Fitting an antibody to a Paenibacillus alvei transglycosylase

How does an antibody grip a surface where oily side chains lie among acids and bases? It must cover the nonpolar patches while offering a partner to any polar group it takes out of water. That is the problem posed by this transglycosylase from Paenibacillus alvei, whose sequence here may be a single domain.

Target: MNCTCNQCKHEFDIDVQSRVLFDDVEEMYFTCPKCSEHYRVTVSNTDIRKKIKQIQKATADGNVNRMKKLKKQVNKMVEDLKEEVKNHG

Starting antibody Fv: VH: QVQLKQSGAELVRPGASVKLSCKASGYTFTSDSINWLKKRPGQGLEWIARILTYSGDIYYNENFKDKATLTAEKSSSNVYMQLSSLTSEDSAVYFCARKIIDIGSPFLQIIYVWGTGTTVTVSS VL: DIVMTQSQKFMSTSGGDRVSITCKTSQNVTLNLAWFQQKPGQSPKLLIYSAYNQATGVSDRFTGSGSGTEFIFTISYAQSEDLADYFCHQDTITSSTFGAGTKLELK

Predicted starting complex, target first:
């Protein structure tokens, strides 16, 4: 998946990486290989990752109502986690 | 959803050339490309080539390197694809598609804006 | 030069059932895999990108899963408007590759 860096305009293929920010909180991100500009894709914790697996199971089971409820919960959990990450540093 | 405007249907003879157009007007994004694709009945989509809007760099599928030539005219927001030495195998619908990736936003939003398609018929 | 293999050329539905379509890649593409829908006479439509993300305005009935070399596209309960061709897709700066497609049709 190709992109152009917003900072240096270098054209590259996105290589998504993961790192621990603190505790059980992980960031998915990528960097420009030329200028090292950092681009955050998302953040997650253990509870979010578990709930994503529950979404996958509900999808596999055809349980549409449970799938929708879990997706709404995960979206809220991710938004709350973004605020926690912002305030931690 | 807005579609890219493509030129009209072409009926051409074998051995001729044809030049197809795609108008990609509107706001320019940093991660923005114009792609050309071939669709024949009962077959999948084939990627022909792309132009990266910021740099103007052009990349071709090796199978189309001797068939297709892309050019762009920034003043009119047009991208062109010329198909040369036409045969019956070139009879298809040709799509242009604008791919936009917003890498500054969370979750890497991807947007496609498709052209209306141009039918090329090569008849003997 | 990545080969995209969709082993099912045709899939049948009676309506209301779950449909799953598999795509295998010849090389590890991590999460860089998309799913497109195309109906006869129409332009393709992006449904899923980055293996699992639904494109804007796409129904929750469409989901994607997998990573690396094996990916699955699922329709939770198929409806008549879902009768179409479905293609997996990946690209890099220099290339773009589609699967041969899977046609979803009435049983």
């Amino acid at each position: 998946m190709n992109c152009t860096c917003n900072q240096c305009k270098h054209e590259f293929d996105i290589d998504v990486q993961s790192r621990v920010l603190f505790d059980d909180v992980e960031e998915m991100y990528f960097t420009c290989p030329k200028c090292s500009e950092h681009y955050r894709v998302t953040v997650s914790n253990t509870d979010i990752r578990k709930k994503i697996k529950q979404i996958q199971k509900a999808t596999a089971d055809g349980n549409v109502n449970r799938m929708k409820k879990l997706k709404k919960q995960v979206n809220k959990m991710v938004e709350d986690l973004k605020e926690e990450v912002k305030n931690h540093g | 959803q807005v579609q890219l405007k493509q030129s009209g249907a072409e009926l051409v003879r074998p051995g001729a050339s044809v030049k197809l157009s795609c108008k990609a007007s509107g706001y320019t994004f940093t991660s923005d490309s114009i792609n050309w694709l071939k669709k024949r009945p009962g077959q999948g989509l084939e990627w022909i080539a792309r132009i990266l809007t910021y740099s103007g760099d052009i990349y071709y599928n090796e199978n189309f390197k001797d068939k297709a030539t892309l050019t762009a005219e920034k003043s009119s927001s047009n991208v062109y694809m010329q198909l040369s030495s036409l045969t019956s195998e070139d009879s298809a619908v040709y799509f242009c598609a604008r791919k936009i990736i917003d890498i500054g936003s969370p979750f890497l939003q991807i947007i496609y804006v498709w052209g209306t398609g141009t039918t090329v018929t090569v008849s003997s | 030069d990545i080969v995209m293999t969709q082993s099912q050329k045709f899939m049948s539905t009676s309506g209301g059932d779950r449909v799953s379509i598999t795509c295998k890649t010849s090389q590890n593409v991590t999460l860089n895999l998309a799913w497109f829908q195309q109906k006869p006479g129409q332009s393709p439509k992006l449904l899923i990108y980055s293996a699992y993300n639904q494109a804007t305005g796409v129904s929750d009935r469409f989901t994607g899963s997998g990573s690396g070399t094996e990916f699955i596209f699922t329709i939770s309960y198929a409806q008549s408007e879902d009768l179409a061709d479905y293609f997996c897709h990946q690209d890099t700066i220099t290339s773009s590759t589609f699967g041969a497609g899977t046609k979803l049709e009435l049983k």

Every judgment about binding here rests on the scoring of predicted structures, so neither structures nor outcomes are measured. Numbering is sequential along each chain. Residues labelled heavy-chain or light-chain, and all mutations, are the antibody's; the rest are the target's. Each design is made from, and compared with, the current lead, initially the starting antibody.

Problem: Heavy-chain Y54 in CDR-H2 rests against K9. Light-chain I93 in CDR-L3 touches N2, F12 and D13, hydrogen-bonding to D13 through its backbone. What follows from Y54→T with I93→E?

Solution: The pair is predicted to be damaging, and the antibody cannot be placed reliably. Losing a ring could hurt, as could adding an acid beside E11 and D13, but the effects are inseparable.

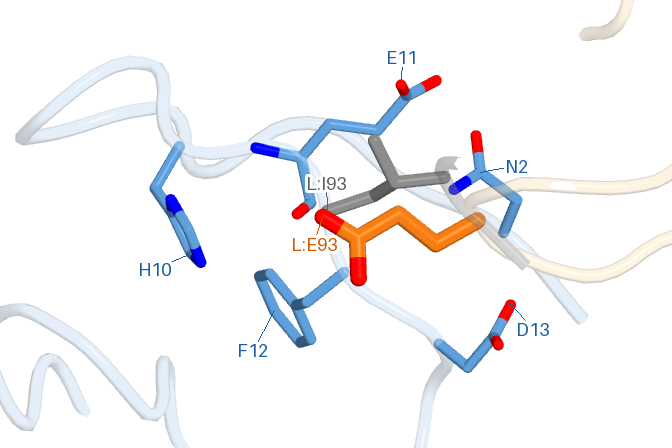
Light-chain I93→E near E11, F12 and D13, with the old side chain gray, the new one orange and target residues blue. These views use one predicted model apiece and draw its polar contacts as dashes; a bond that most other predictions lack is treated as absent in the text.

Problem: Light-chain T92, also in CDR-L3, lies against D13. What does T92→Y do?

Solution: It scores below the current lead and yields no dependable binding geometry. The ring may be too bulky for a space that holds threonine.

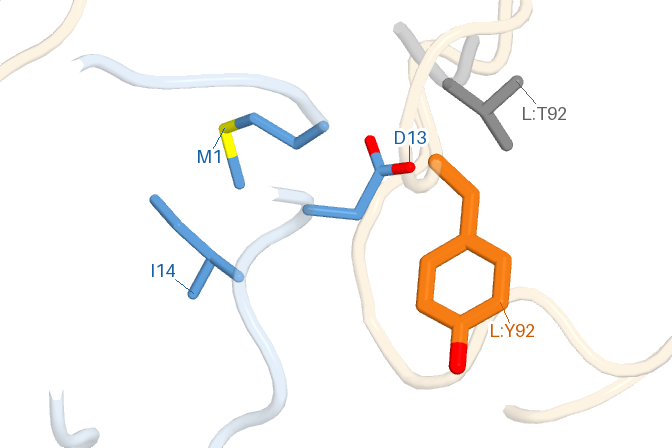
Light-chain T92→Y, overlaid on the earlier pose, near M1, D13 and I14.

Problem: Return to heavy-chain Y54, against K9. How does Y54→R fare alone?

Solution: The mutation is predicted to be damaging, with the pose left uncertain. Plausibly, arginine gives up a ring that suits lysine and brings a like charge near it.

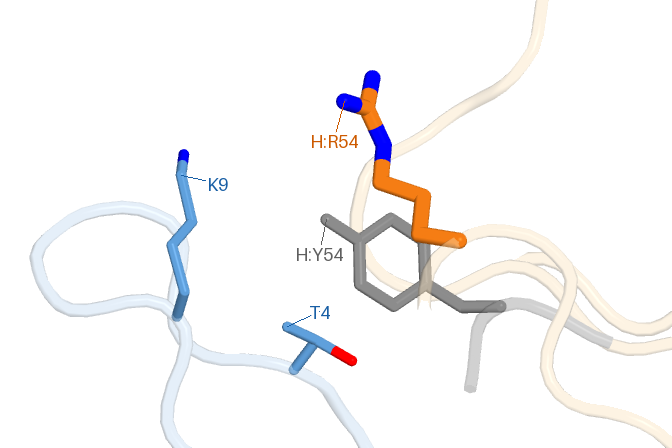
Heavy-chain Y54→R beside T4 and K9.

Problem: What if that neighbor of K9 is uncharged, with heavy-chain Y54→Q?

Solution: This design also scores below the current lead, again without a trustworthy pose. Repulsion cannot explain this, which suggests that the aromatic face itself matters.

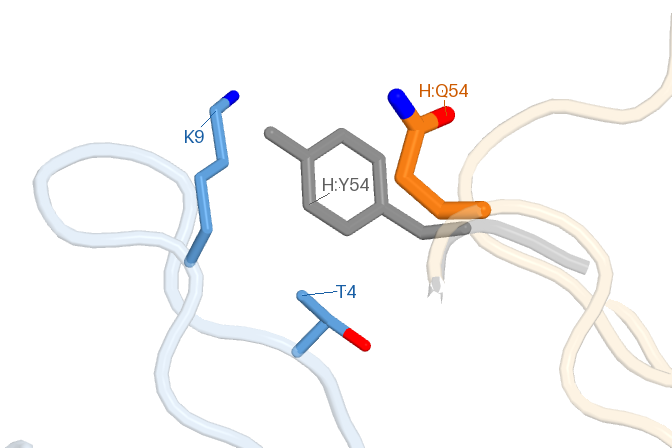
Heavy-chain Y54→Q, overlaid on the earlier pose, beside T4 and K9.

Problem: Heavy-chain S55 in CDR-H2 hydrogen-bonds to E11, while heavy-chain I103 in CDR-H3 nestles among C3, N6, F30 and Y39. What about S55→R with I103→R?

Solution: Together they are predicted to be damaging, and no convincing complex emerges. Charge in the largely nonpolar surroundings of heavy-chain 103 is a reasonable suspect, though either mutation could be responsible.

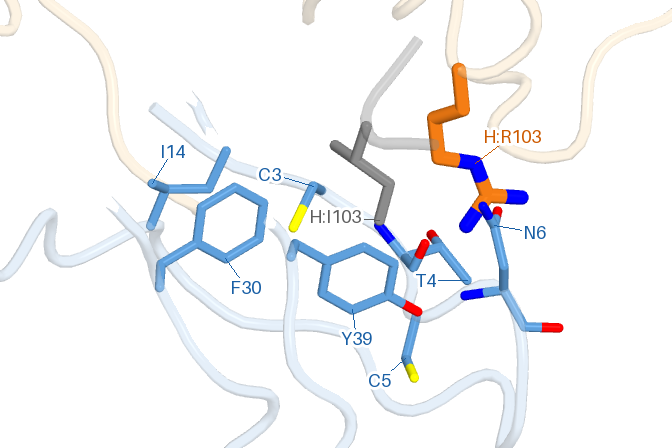
Heavy-chain I103→R, overlaid on the earlier pose, among C3, N6, F30 and Y39.

Problem: Heavy-chain I110 in CDR-H3 presses against M1. What comes of I110→Q?

Solution: It is predicted to be advantageous and becomes the current lead. The glutamine only grazes M1, heavy-chain F107 leaves K82, and light-chain R18 loses its hydrogen bond to the T59 backbone. These contacts do not explain the gain.

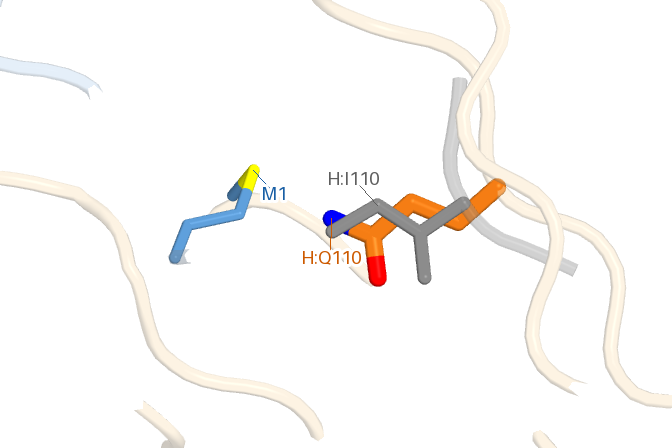
Heavy-chain I110→Q next to M1.

Problem: Heavy-chain L52 in CDR-H2 leans on E11, and heavy-chain G104 in CDR-H3 just brushes N6. How do L52→N and G104→S fare?

Solution: The design scores above the current lead, and both mutations are kept. The asparagine hydrogen-bonds to E11 and the K9 backbone, while the serine makes no consistent contact. The antibody repositions: E11 gains a hydrogen bond from heavy-chain S33 and a salt bridge from heavy-chain R50, heavy-chain K99 bonds to the N2 backbone, and heavy-chain T30 and S31 give up contacts around C3 and T4. Better solvation of E11 by polar partners is a likely reason, though neither mutation is tested alone.

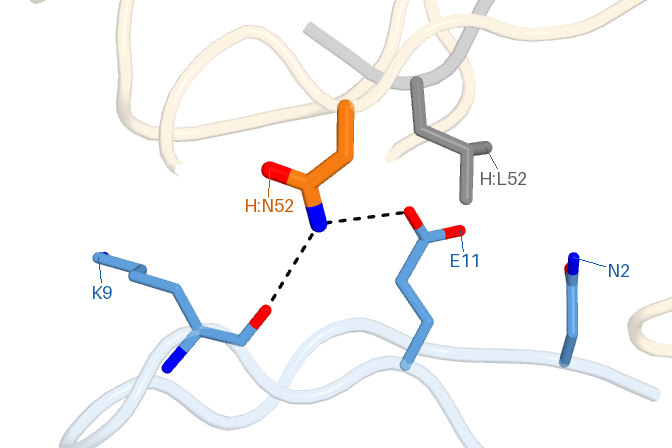
Heavy-chain L52→N with N2, K9 and E11.

Problem: Heavy-chain L108 in CDR-H3 touches M1, I14, F30 and V41. What does L108→R bring?

Solution: The prediction is that it is damaging. Arginine retains F30 and V41 but loses M1 and I14. Heavy-chain I103 gains contacts, while heavy-chain K99 loses a bond to N2 and heavy-chain Q110 leaves M1. This oily patch probably accommodates charge poorly.

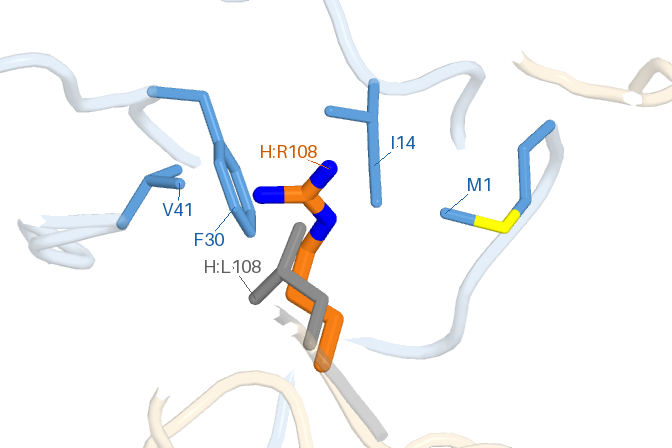
Heavy-chain L108→R among M1, I14, F30 and V41.

Problem: Neither heavy-chain D32 in CDR-H1 nor heavy-chain P106 in CDR-H3 consistently touches the target. What happens with D32→G and P106→N?

Solution: The pair is predicted to be advantageous and forms the new current lead. The asparagine hydrogen-bonds to E79 and K82 on a target helix, the glycine skims T4, and the light-chain T92 backbone gains a bond to N2. An amide both donates and accepts hydrogen bonds, which may suit adjacent opposite charges, but the glycine could also contribute.

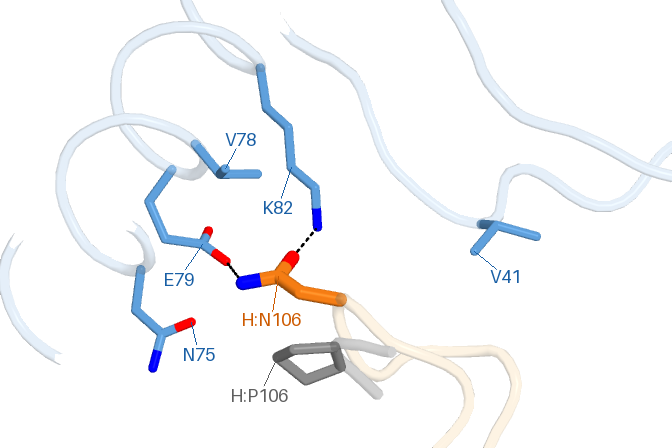
Heavy-chain P106→N near N75, V78, E79 and K82.

Problem: In CDR-H3, heavy-chain K99 touches N2 and bonds to its backbone, while heavy-chain L108 covers F30 and V41. How does K99→V with L108→F compare?

Solution: It scores below the current lead. Phenylalanine extends the contact to I14 and V16, but valine loses hold of N2. The missing hydrogen bond may outweigh the extra packing, or the ring may fit awkwardly.

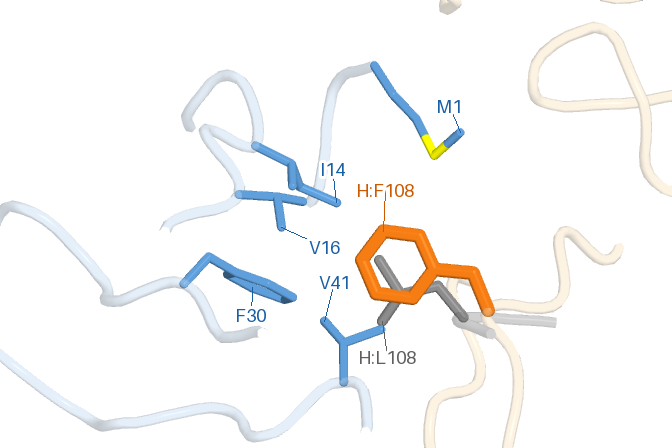
Heavy-chain L108→F among I14, V16, F30 and V41.

Problem: Heavy-chain Y54 still rests against K9, and light-chain T92 bonds to N2 through its backbone. What do Y54→R and T92→V do together?

Solution: The design scores far below the current lead. Arginine stays against K9, and valine touches D13 without the bond to N2. Heavy-chain N52 and K99 lose their bonds to the K9 and N2 backbones, suggesting a wider loosening. Y54→R was damaging alone earlier, but the valine's share is unknown.

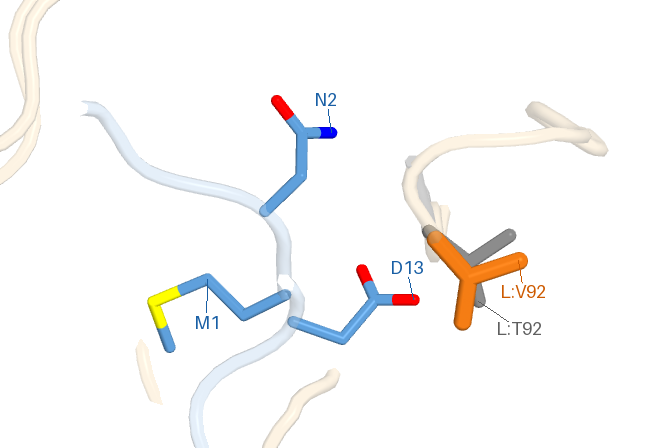
Light-chain T92→V near M1, N2 and D13.

Problem: Light-chain I93 now lies along E11, F12 and D13, its backbone bonded to D13. What is the effect of I93→K?

Solution: The mutation is predicted to be damaging. Lysine keeps the D13 bond and adds one to the E11 backbone, but loses the packing against F12 and D13. The bond to N2 passes from light-chain T92 to light-chain D91. With the earlier glutamate design, this hints that nonpolar contact matters more here than either charge.

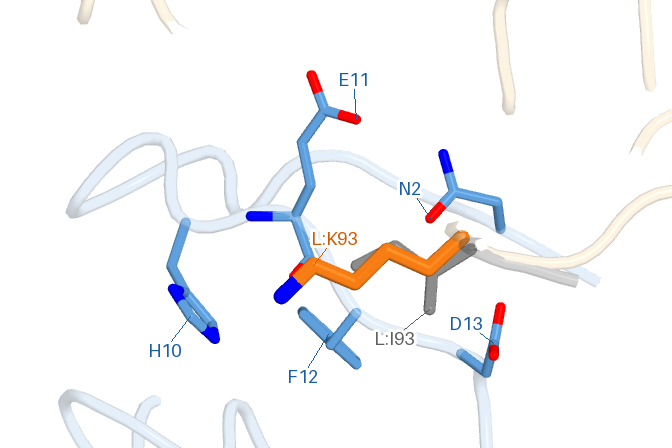
Light-chain I93→K along E11, F12 and D13.

Problem: Heavy-chain N106 hydrogen-bonds to E79 and K82. How does N106→V fare?

Solution: It scores below the current lead. Valine makes only glancing contact with V41, T42, N75 and V78. Since this mutation stands alone, it supports the inference that the amide's hydrogen bonds are valuable.

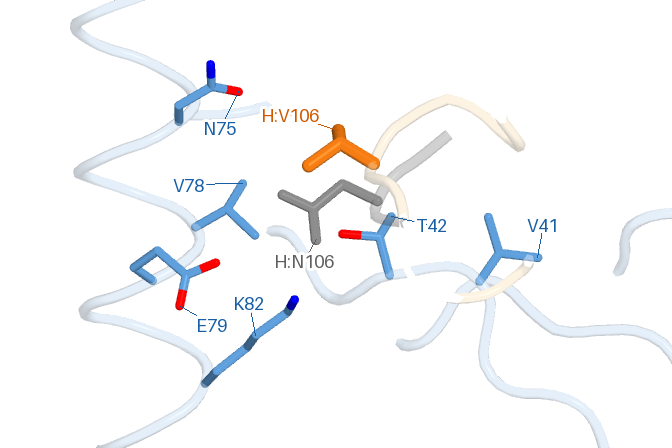
Heavy-chain N106→V near V41, N75, V78, E79 and K82.

Problem: Heavy-chain I101 in CDR-H3 sits against M1 and C3. What follows from I101→G?

Solution: It is predicted to be severely damaging. Glycine makes no lasting contact, and the loop's other contacts rearrange: heavy-chain N106 loses E79 and K82, heavy-chain L108 leaves F30, and heavy-chain F107 moves onto F30 and V41. The isoleucine probably both covers the target and braces the loop.

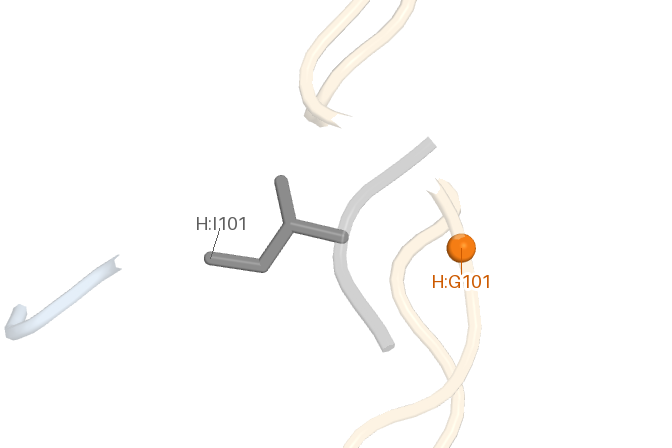
Heavy-chain I101→G, with the old antibody overlaid on the new pose and no target residue near enough to draw.

Problem: Heavy-chain S33 in CDR-H1 hydrogen-bonds to E11, and light-chain Q54 in CDR-L2 does so to K71. What about S33→N with Q54→G?

Solution: This design scores below the current lead. Asparagine keeps E11 and adds a bond to T4, whereas glycine lets go of K71. That loss may be the cost, although crowding by the asparagine cannot be excluded.

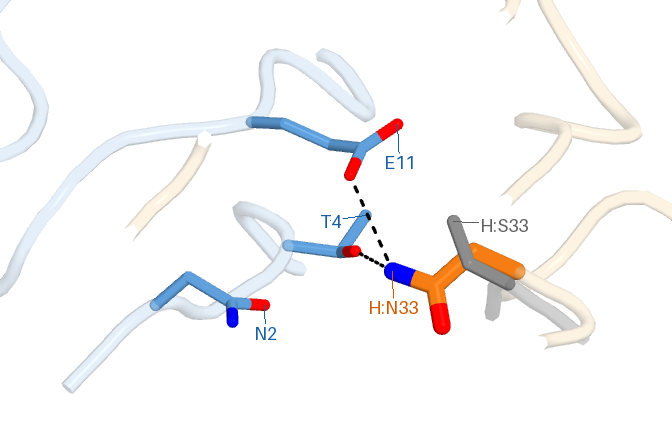
Heavy-chain S33→N with N2, T4 and E11.

Problem: Heavy-chain N106 links E79 and K82, while light-chain T30 in CDR-L1 has no regular partner. How do N106→A and T30→P fare?

Solution: The combination is predicted to be damaging. Alanine scarcely reaches V41, and proline finds no partner either. As with valine, the lost hydrogen bonds are a likely cause, though proline may also alter its loop.

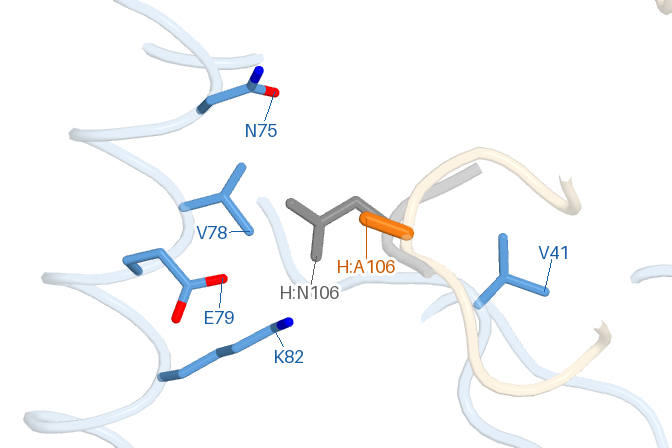
Heavy-chain N106→A near V41, E79 and K82.

Problem: Heavy-chain Q110 now rests against M1. What does Q110→M do?

Solution: It is predicted to be tolerated, scoring about level, and is not kept. Methionine holds the M1 contact. Heavy-chain I101 gains I14 and heavy-chain N106 gains bonds to T42 and N75, while heavy-chain L108 loses F30 and V41. Glutamine and methionine are both flexible, unlike the branched isoleucine, so shape may matter more here than polarity.

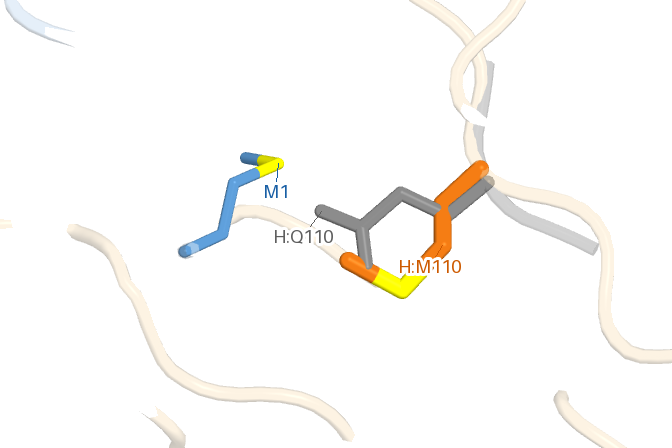
Heavy-chain Q110→M next to M1.

The best design carries heavy-chain D32→G, L52→N, G104→S, P106→N and I110→Q, with the light chain unchanged. It scores far above the starting antibody, although its predicted interface is only moderately confident.

Final antibody: VH: QVQLKQSGAELVRPGASVKLSCKASGYTFTSGSINWLKKRPGQGLEWIARINTYSGDIYYNENFKDKATLTAEKSSSNVYMQLSSLTSEDSAVYFCARKIIDISSNFLQQIYVWGTGTTVTVSS VL: DIVMTQSQKFMSTSGGDRVSITCKTSQNVTLNLAWFQQKPGQSPKLLIYSAYNQATGVSDRFTGSGSGTEFIFTISYAQSEDLADYFCHQDTITSSTFGAGTKLELK

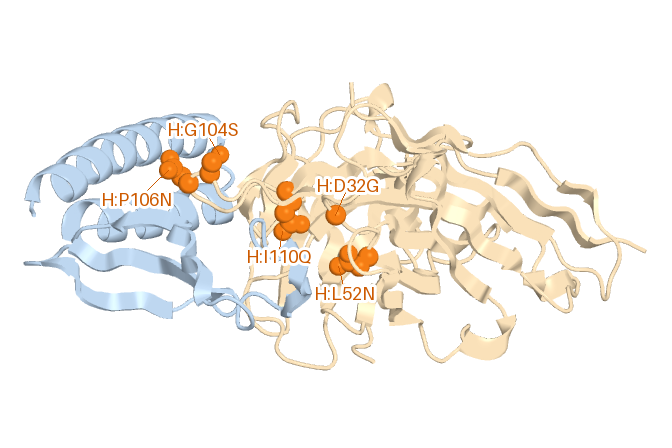
The final complex, with the target pale blue, the antibody pale orange and the mutated side chains as orange spheres.

What, then, does this target want? The predictions favor polar partners for its exposed polar groups: heavy-chain S33, R50 and N52 around E11, an amide at heavy-chain 106 for E79 and K82, and, less certainly, heavy-chain K99 for N2 and light-chain Q54 for K71.

They also favor nonpolar side chains of fitting shape: heavy-chain I101 against M1 and C3, heavy-chain L108 over F30 and V41, and light-chain I93 along F12. An aromatic ring at heavy-chain 54 suits K9, and either glutamine or methionine serves at heavy-chain 110 beside M1.

By the same predictions, avoid charge at heavy-chain 108 or light-chain 93, a bulky ring at light-chain 92, and removal of the ring at heavy-chain 54 or the amide at heavy-chain 106. Above all, keep the side chain of heavy-chain I101, whose loss appears to unsettle the rest of CDR-H3.